The target is a JAB domain-containing protein.

Target sequence: MEDMNNHALRDYPLEACGVILKDFTYEPCKNLSNYPKETFILDPAVFIKYDEQIWGIFHSHPGSDQPIPSQDDKVSAAFQEYKFLVGFNMKFFIYWMDEKVDALKFEPFEERHCIVNN

Starting minibinder: MRRPRFRVRIERPLNALERRALPIFLRRFRYLSERYPDLFAGYTDISVDDGNFVLYNPDSGGRVYFPLADVRFEEVR

Backbone model:
Amino acid sequence: MEDMNNHALRDYPLEACGVILKDFTYEPCKNLSNYPKETFILDPAVFIKYDEQIWGIFHSHPGSDQPIPSQDDKVSAAFQEYKFLVGFNMKFFIYWMDEKVDALKFEPFEERHCIVNN
Amino acid sequence: MRRPRFRVRIERPLNALERRALPIFLRRFRYLSERYPDLFAGYTDISVDDGNFVLYNPDSGGRVYFPLADVRFEEVR
Repeated sequence: MEDMNNHALRDYPLEACGVILKDFTYEPCKNLSNYPKETFILDPAVFIKYDEQIWGIFHSHPGSDQPIPSQDDKVSAAFQEYKFLVGFNMKFFIYWMDEKVDALKFEPFEERHCIVNN
Repeated sequence: MRRPRFRVRIERPLNALERRALPIFLRRFRYLSERYPDLFAGYTDISVDDGNFVLYNPDSGGRVYFPLADVRFEEVR
């Protein structure tokens, strides 16, 4: 997704973050973290504004060759019912908690992941 | 002393939304931490900060933020 990659490059060396809507458009958001080189915090108002339209959450790992999710990222994904993307420089991983197999999944992001199903 | 899986650190009065949301958040956290103990190992401290619940790991320094707006209430349905 070029929009997420452009946002990550624009905000470098800070973590970029945003939401991916169910029509798979990307909405860049401000990172409210006091430590934006190492963490991200979405404005809570984003969840009110987009509500049920949110398919997923993106954040960048600035300068990473292997933007895999951290432990904090994995814990966040276990709580929330979104798909999560992490990436930098056109390398993206998708991660989510799959309760059917009781495992947090993460793998390279591909077009096949762009599905809005229950 | 206590053998808590977590502790709640609240240093100011909670507003009405926070008071309603906190028990729901704690129930979710207890459920998940029991189901995925390796994933949640060390994330023991819960607080509230600027519209988020914060789950903190004092051993690693890790912090996870959960927006109150994303907490589902029965009366909201």

All structures and binding effects here are computed, not measured, and may be mistaken.

Could you give me your verdict on R35F: a help, a hindrance, or neither for binding the target? A hindrance, by prediction. The binder's Arg35, on its first helix, forms a salt bridge with target Asp102. Phenylalanine has no charge to offer and finds no lasting partner, which probably explains the setback.

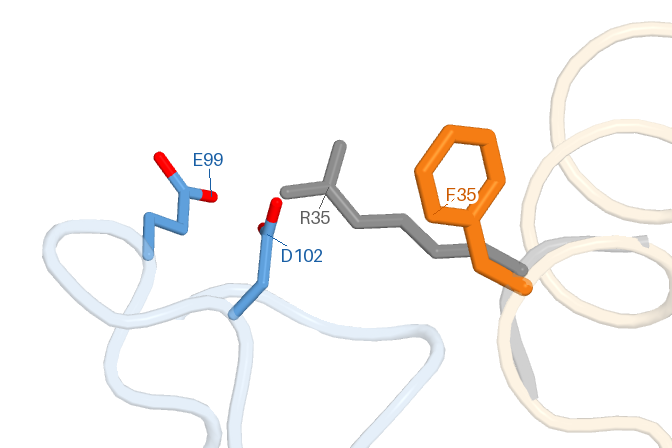
R35F near target Glu99 and Asp102, with the old side chain gray, the new one orange and target residues blue. Dashes in these pictures mark polar contacts in a single prediction; the text follows the consensus of the predictions, so the two can differ.

Might you tell me whether D70G makes this a weaker binder? Not weaker, just about equivalent in the prediction. The binder's loop residue Asp70 hydrogen-bonds to target Gln80 and Tyr82, and glycine gives up both bonds, so their net value seems small. The starting design stays.

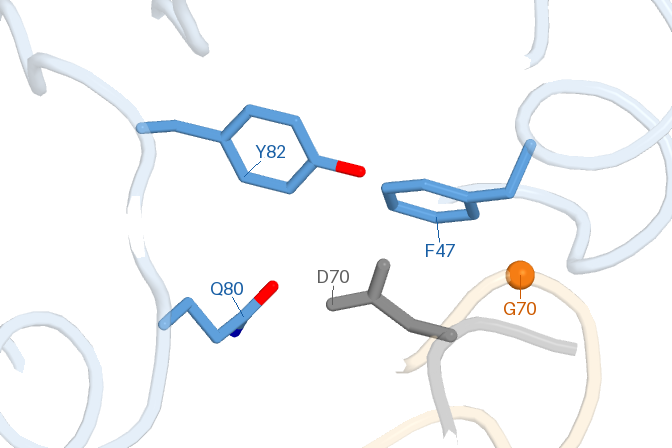
D70G beside target Phe47, Gln80 and Tyr82.

Does D70E improve complementarity at the interface? No, predicted binding is essentially unchanged. The longer glutamate keeps the bond to target Tyr82 and reaches Phe47, but drops the bond to Gln80. This position appears tolerant, and the change is not kept.

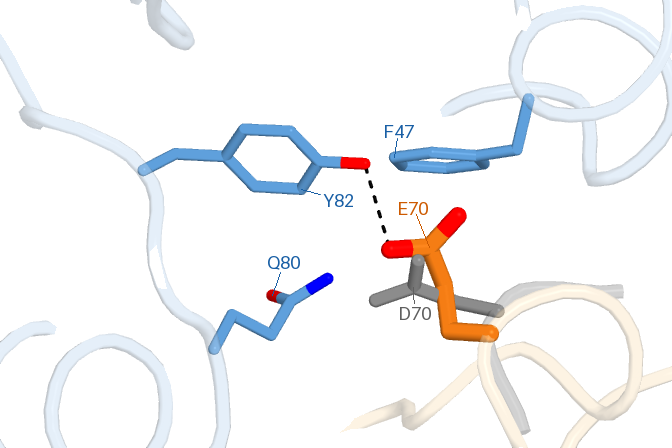
D70E beside target Phe47, Gln80 and Tyr82.

What is your verdict on F66V: help, hindrance, or neither? A predicted help. On the binder's fourth strand, Phe66 touches target Ser76 and Phe79, whereas valine touches only Phe79. Meanwhile, binder Leu32 gains contact with target Ala78, and binder Leu55 with target Phe79, suggesting that the smaller hydrophobic side chain lets its neighbors settle closer. This mutant becomes the best design so far.

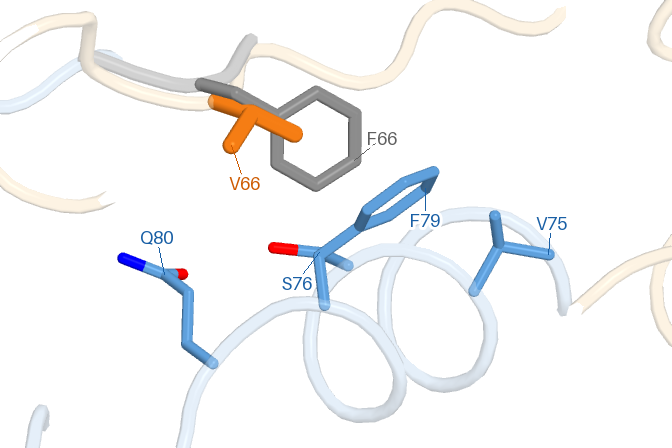
F66V among target Val75, Ser76, Phe79 and Gln80.

Would you say F25L+N52P+F73L weakens the binder? Yes, it is predicted to be weaker. In the binder, helix residue 25 still meets target Phe79, strand residue 52 only grazes the target, and loop residue 73 remains unengaged. Binder Leu32 loses target Ala78, and binder Asp70 shifts its packing from target Tyr82 to Gln80. Proline may disturb the strand, but no single change can be blamed.

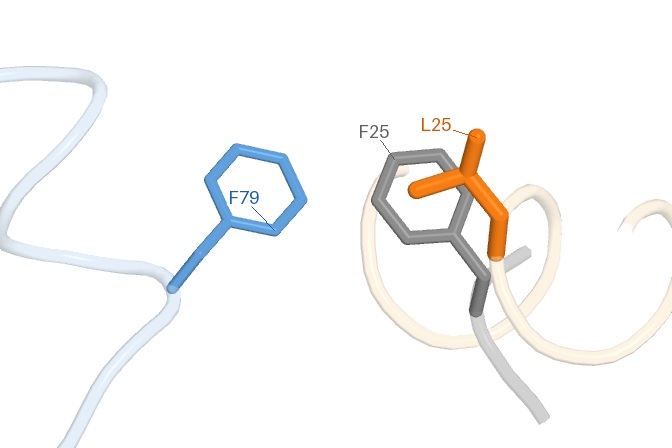
F25L next to target Phe79.

Does L32A+R63Y improve the fit to the target? No, modelled binding worsens. The binder's helix residue Leu32 rests against target Ala78 and Phe79, and alanine reaches neither. Strand position 63 keeps its backbone hydrogen bond to target Asp72, so the lost hydrophobic contact is the likelier cause.

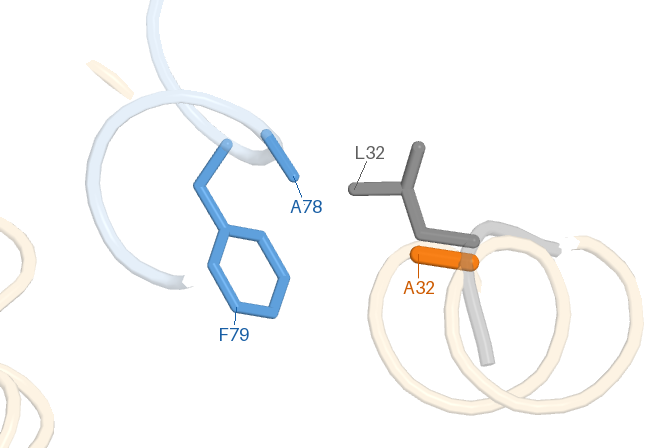
L32A opposite target Ala78 and Phe79.

How would you judge F25I+L32F: helpful, harmful, or neither? Harmful, as computed. Phenylalanine at binder position 32 preserves the contacts with target Ala78 and Phe79, but isoleucine at 25 loses touch with Phe79. That loss may be responsible, although the extra bulk at 32 could also matter.

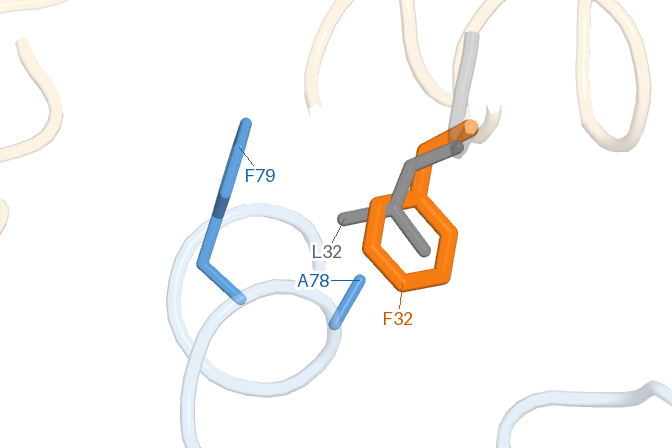
L32F opposite target Ala78 and Phe79.

Could you tell me if L32N+R35Y+A69I makes a weaker binder? Yes, weaker by prediction. Binder Asn32 trades hydrophobic packing for a hydrogen bond to the backbone of target Ala78, and binder Tyr35 forfeits the salt bridge to target Asp102. Loop position 69 switches from target Ile48 to Phe47. The new contacts apparently cannot repay the losses.

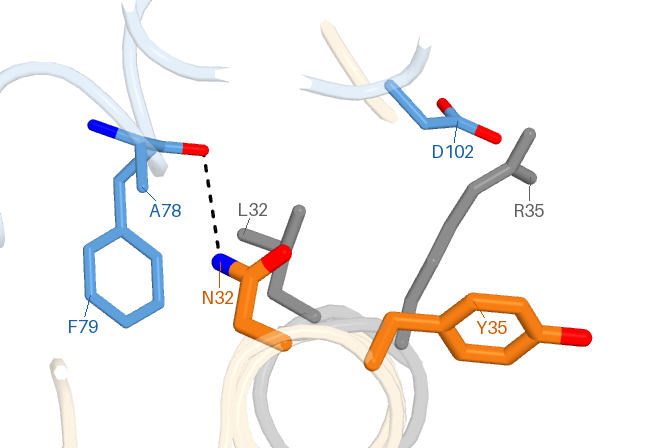
L32N+R35Y with target Ala78, Phe79 and Asp102.

Does V76L make the interface more complementary? No, computed binding stays about the same. Neither valine nor leucine, here in the binder's tail, holds a contact with the target. The best design so far still carries only F66V.

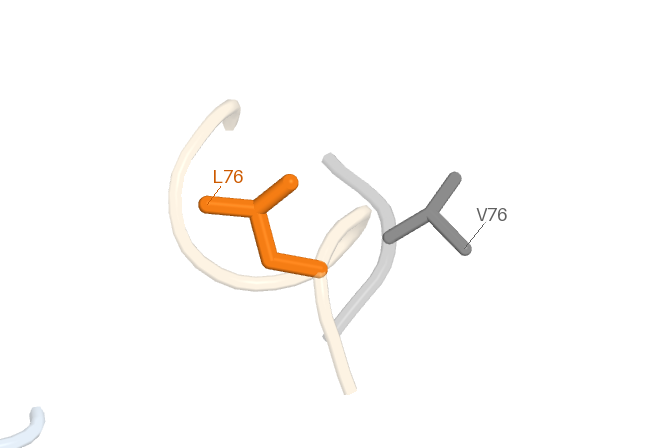
V76L, with no target residue near enough to draw.

Is Y65N+V66S+E74F a help, a hindrance, or neither? A hindrance to predicted binding. On the binder's fourth strand, Asn65 still meets target Ile41, but the small, polar Ser66 lets go of target Phe79. The binder's new Phe74 merely brushes that ring. Position 66 plausibly needs to stay hydrophobic, though this mutant does not test it alone.

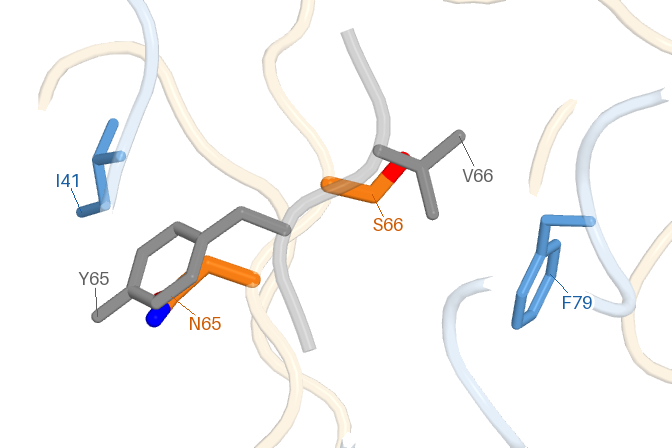
Y65N+V66S with target Ile41 and Phe79.

Might R35V+A69F+E74S leave the binder weaker? Yes, it is expected to bind less well. The salt bridge from binder position 35 to target Asp102 disappears again. Binder Phe69 lies against target Pro44 and Phe47 instead of Ile48, neighboring Asp70 loses its bond to target Gln80, and position 74 stays unengaged. Losing Arg35 is a reasonable suspect, given R35F.

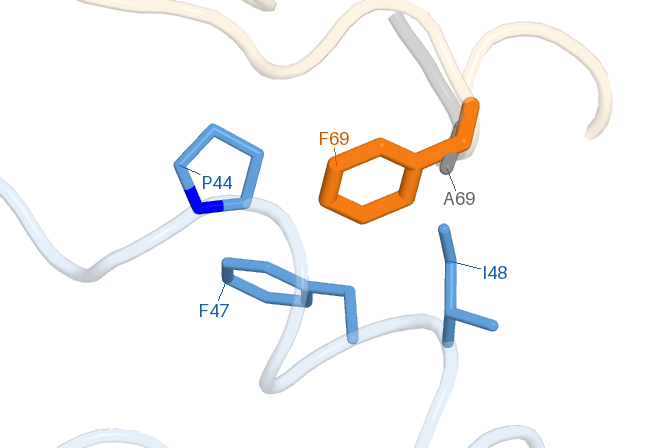
A69F beside target Pro44, Phe47 and Ile48.

Does Y43Q+G62N improve the match with the target? No, predicted binding worsens greatly. The binder's loop residue Tyr43 nestles against target Gln71 and Val75 and hydrogen-bonds to both the side chain and backbone of Asp72. Glutamine keeps none of this, while binder position 62 only skims Asp72 before and after. The tyrosine, combining a ring with a hydroxyl group, looks like an anchor.

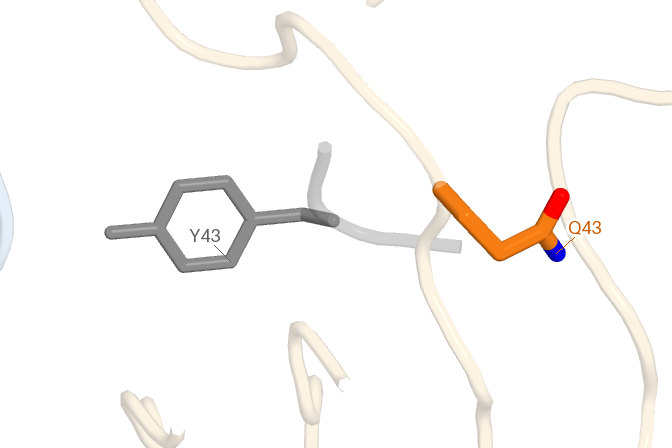
Y43Q, with the old binder overlaid on the new pose and no target residue close enough to draw.

Could I have your verdict on R35H+L55Y+R63H? A severe hindrance, by prediction. Beforehand, binder Arg35 pairs with target Asp102, binder Leu55 on the third strand touches target Phe79, and the backbone of binder Arg63 bonds to target Asp72. The mutant cannot be placed reliably on the target, so its contacts offer no explanation. Crowding by the larger Tyr55 is only a guess.

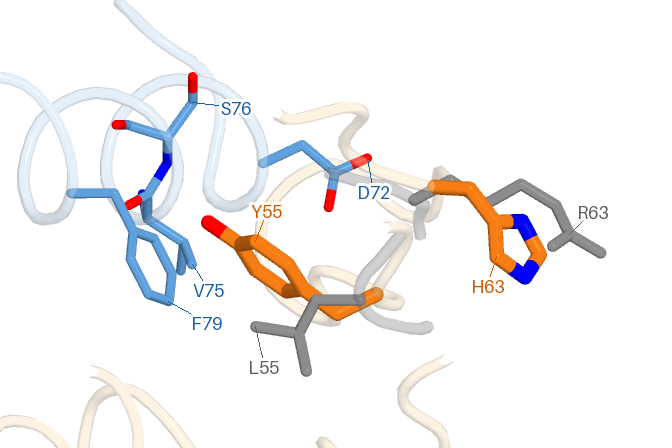
L55Y+R63H overlaid on the earlier design's pose, with target Asp72, Val75, Ser76 and Phe79.

Would you tell me whether E74R+E75N makes this a weaker binder? Not weaker; predicted to be stronger, in fact. Neither glutamate in the binder's tail has a steady partner. Arg74 now hydrogen-bonds to the backbone of target Phe79 and lies along Gln80 and Glu81, while binder Asn75 remains free. Removing negative charge near target Glu81 may also help. Both changes are carried forward.

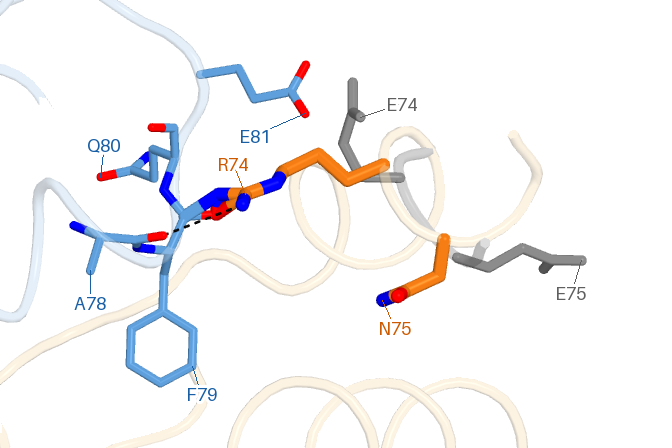
E74R+E75N with target Ala78, Phe79, Gln80 and Glu81.

Does F40M+A69P+V76L improve complementarity? Yes, modelled binding improves. In the binder's loops, Met40 retains target Val75 and Phe79 while releasing Ala78, and Pro69 keeps target Ile48 and adds Pro44. Binder Leu76 now reaches target Glu81, and binder Arg74 gains a salt bridge to target Glu52. V76L alone makes no difference in the earlier design, so either its setting matters or the other changes supply the gain. All three are kept.

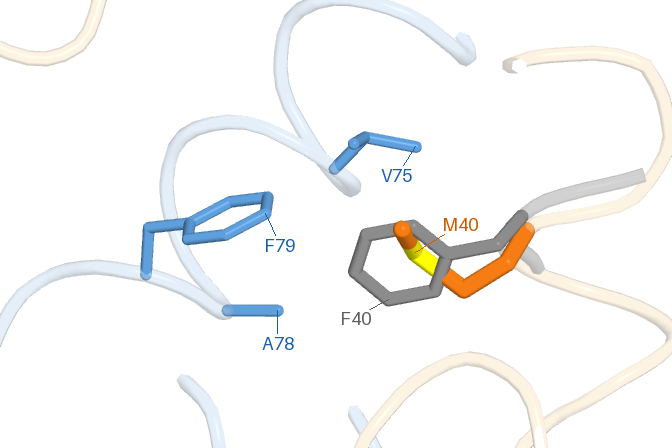
F40M beside target Val75, Ala78 and Phe79.

What would you call Y36D+V64T+D70S: a help, a hindrance, or neither? A help, as computed. The binder's loop position 36 gives up target Met97 and Asp102, but binder Tyr31 takes over the bond to Asp102. On the fourth strand, Thr64 preserves valine's packing against target Asp72, Val75 and Ser76, and its hydroxyl adds a bond to the Asp72 backbone. Binder Ser70 still bonds to target Gln80 and touches Tyr82. The credit cannot be divided, and this mutant becomes the best design so far.

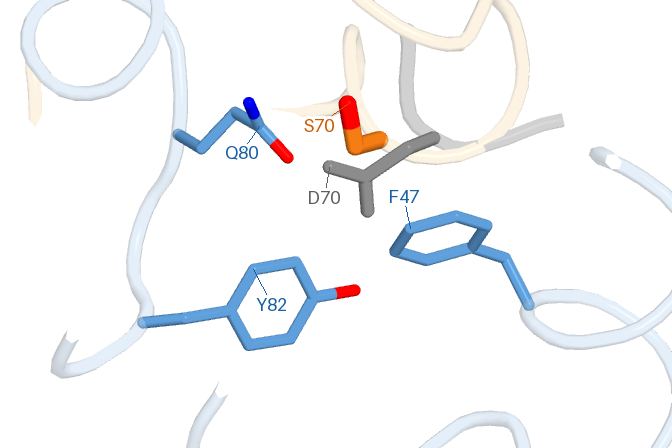
D70S beside target Phe47, Gln80 and Tyr82.

Do you suppose N75Y weakens the binder? Yes, the prediction is weaker binding. By now, binder residues 74 to 76 each make a backbone hydrogen bond with target Glu81, and Asn75 leans on target Glu99. Tyrosine hardly reaches Glu99, and those bonds vanish, along with the contact between binder Phe73 and target Phe79. The bulky ring seems to dislodge the tail.

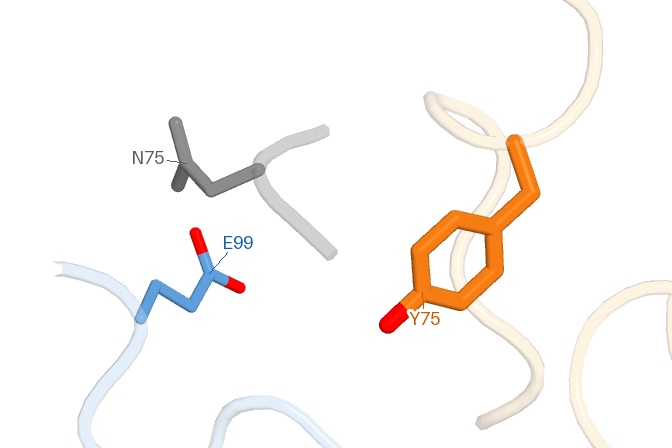
N75Y near target Glu99, with the old binder overlaid on the new pose.

Does P67W+R72Q+L76F give a better fit? No, computed binding worsens. Binder Pro67, on the fourth strand, touches target Phe47, and tryptophan extends this to target Phe40, Leu42, Pro44 and Gln80. However, binder Gln72 loses arginine's salt bridge to target Asp51, and binder Phe76 leaves target Glu81, Met97 and Glu99 for Phe79. The tail's backbone bonds go too, and these losses probably outweigh the added packing.

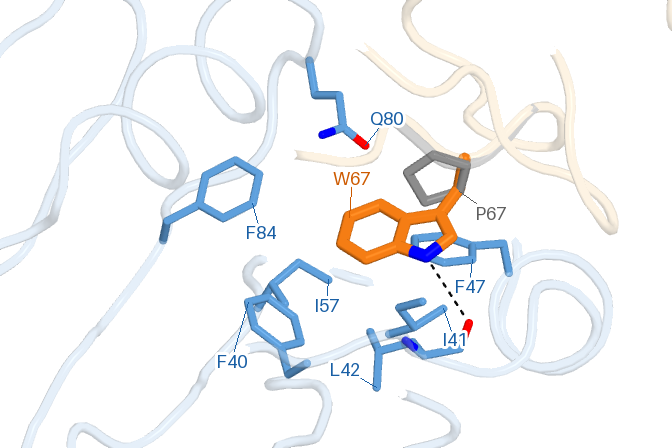
P67W among target Phe40, Leu42, Phe47, Gln80 and their neighbors.

Could you give me your verdict on N75F: help, hindrance, or neither? A predicted hindrance. Phenylalanine loses asparagine's contacts with target Glu81 and Glu99, and the adjacent binder residues lose their backbone bonds to Glu81. Since tyrosine behaves similarly, the trouble is probably the large ring rather than its hydroxyl.

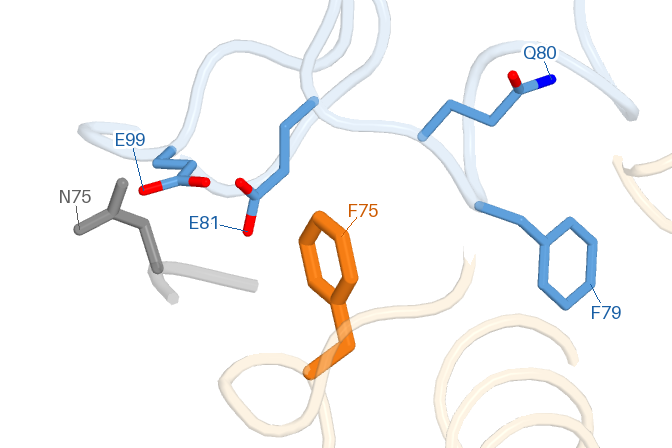
N75F with target Phe79, Gln80, Glu81 and Glu99, the old binder overlaid on the new pose.

The best design overall is F40M+Y36D+V64T+F66V+A69P+D70S+E74R+E75N+V76L, and it is predicted to bind far better than the start.

Final sequence: MRRPRFRVRIERPLNALERRALPIFLRRFRYLSERDPDLMAGYTDISVDDGNFVLYNPDSGGRTYVPLPSVRFRNLR

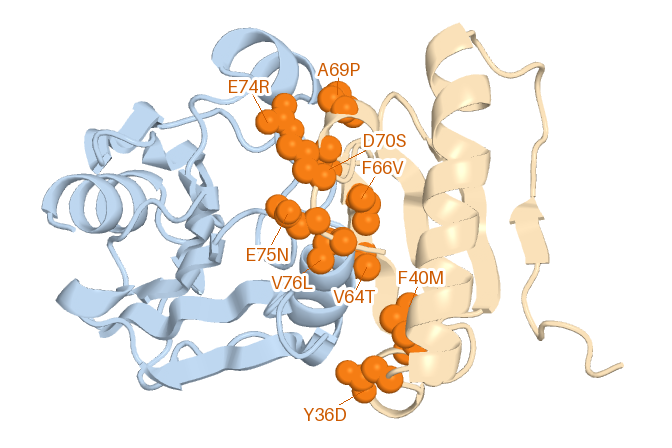
The final complex, with the target pale blue, the binder pale orange and changed side chains as orange spheres.

The predictions favor a binder that surrounds target Phe79 with hydrophobic side chains, here Phe25, Phe29, Leu32, Met40, Leu55, Val66 and Phe73. Fit seems to matter more than size, since valine beats phenylalanine at 66. Around target Asp72 and Val75, they favor side chains that both pack and hydrogen-bond, as binder Tyr43 and Thr64 do. Binder prolines at 67 and 69 cover target Pro44, Phe47 and Ile48, while position 70 tolerates glycine or a polar residue.

Near the target's acidic residues, the predictions favor positive charge. Binder Arg72 pairs with target Asp51, and binder Arg74 with target Glu52. Binder Arg35 also appears worth keeping, though its final partner is the backbone of target Val101. A compact Asn75 suits a tail whose backbone runs along target Glu81.

The clearest things to avoid are aromatic rings at binder position 75 and phenylalanine at 35. With less certainty, because the changes come in groups, the predictions also discourage losing Tyr43, placing small or polar residues at 32, putting serine at 66, and gaining extra packing at the expense of the tail's hydrogen bonds.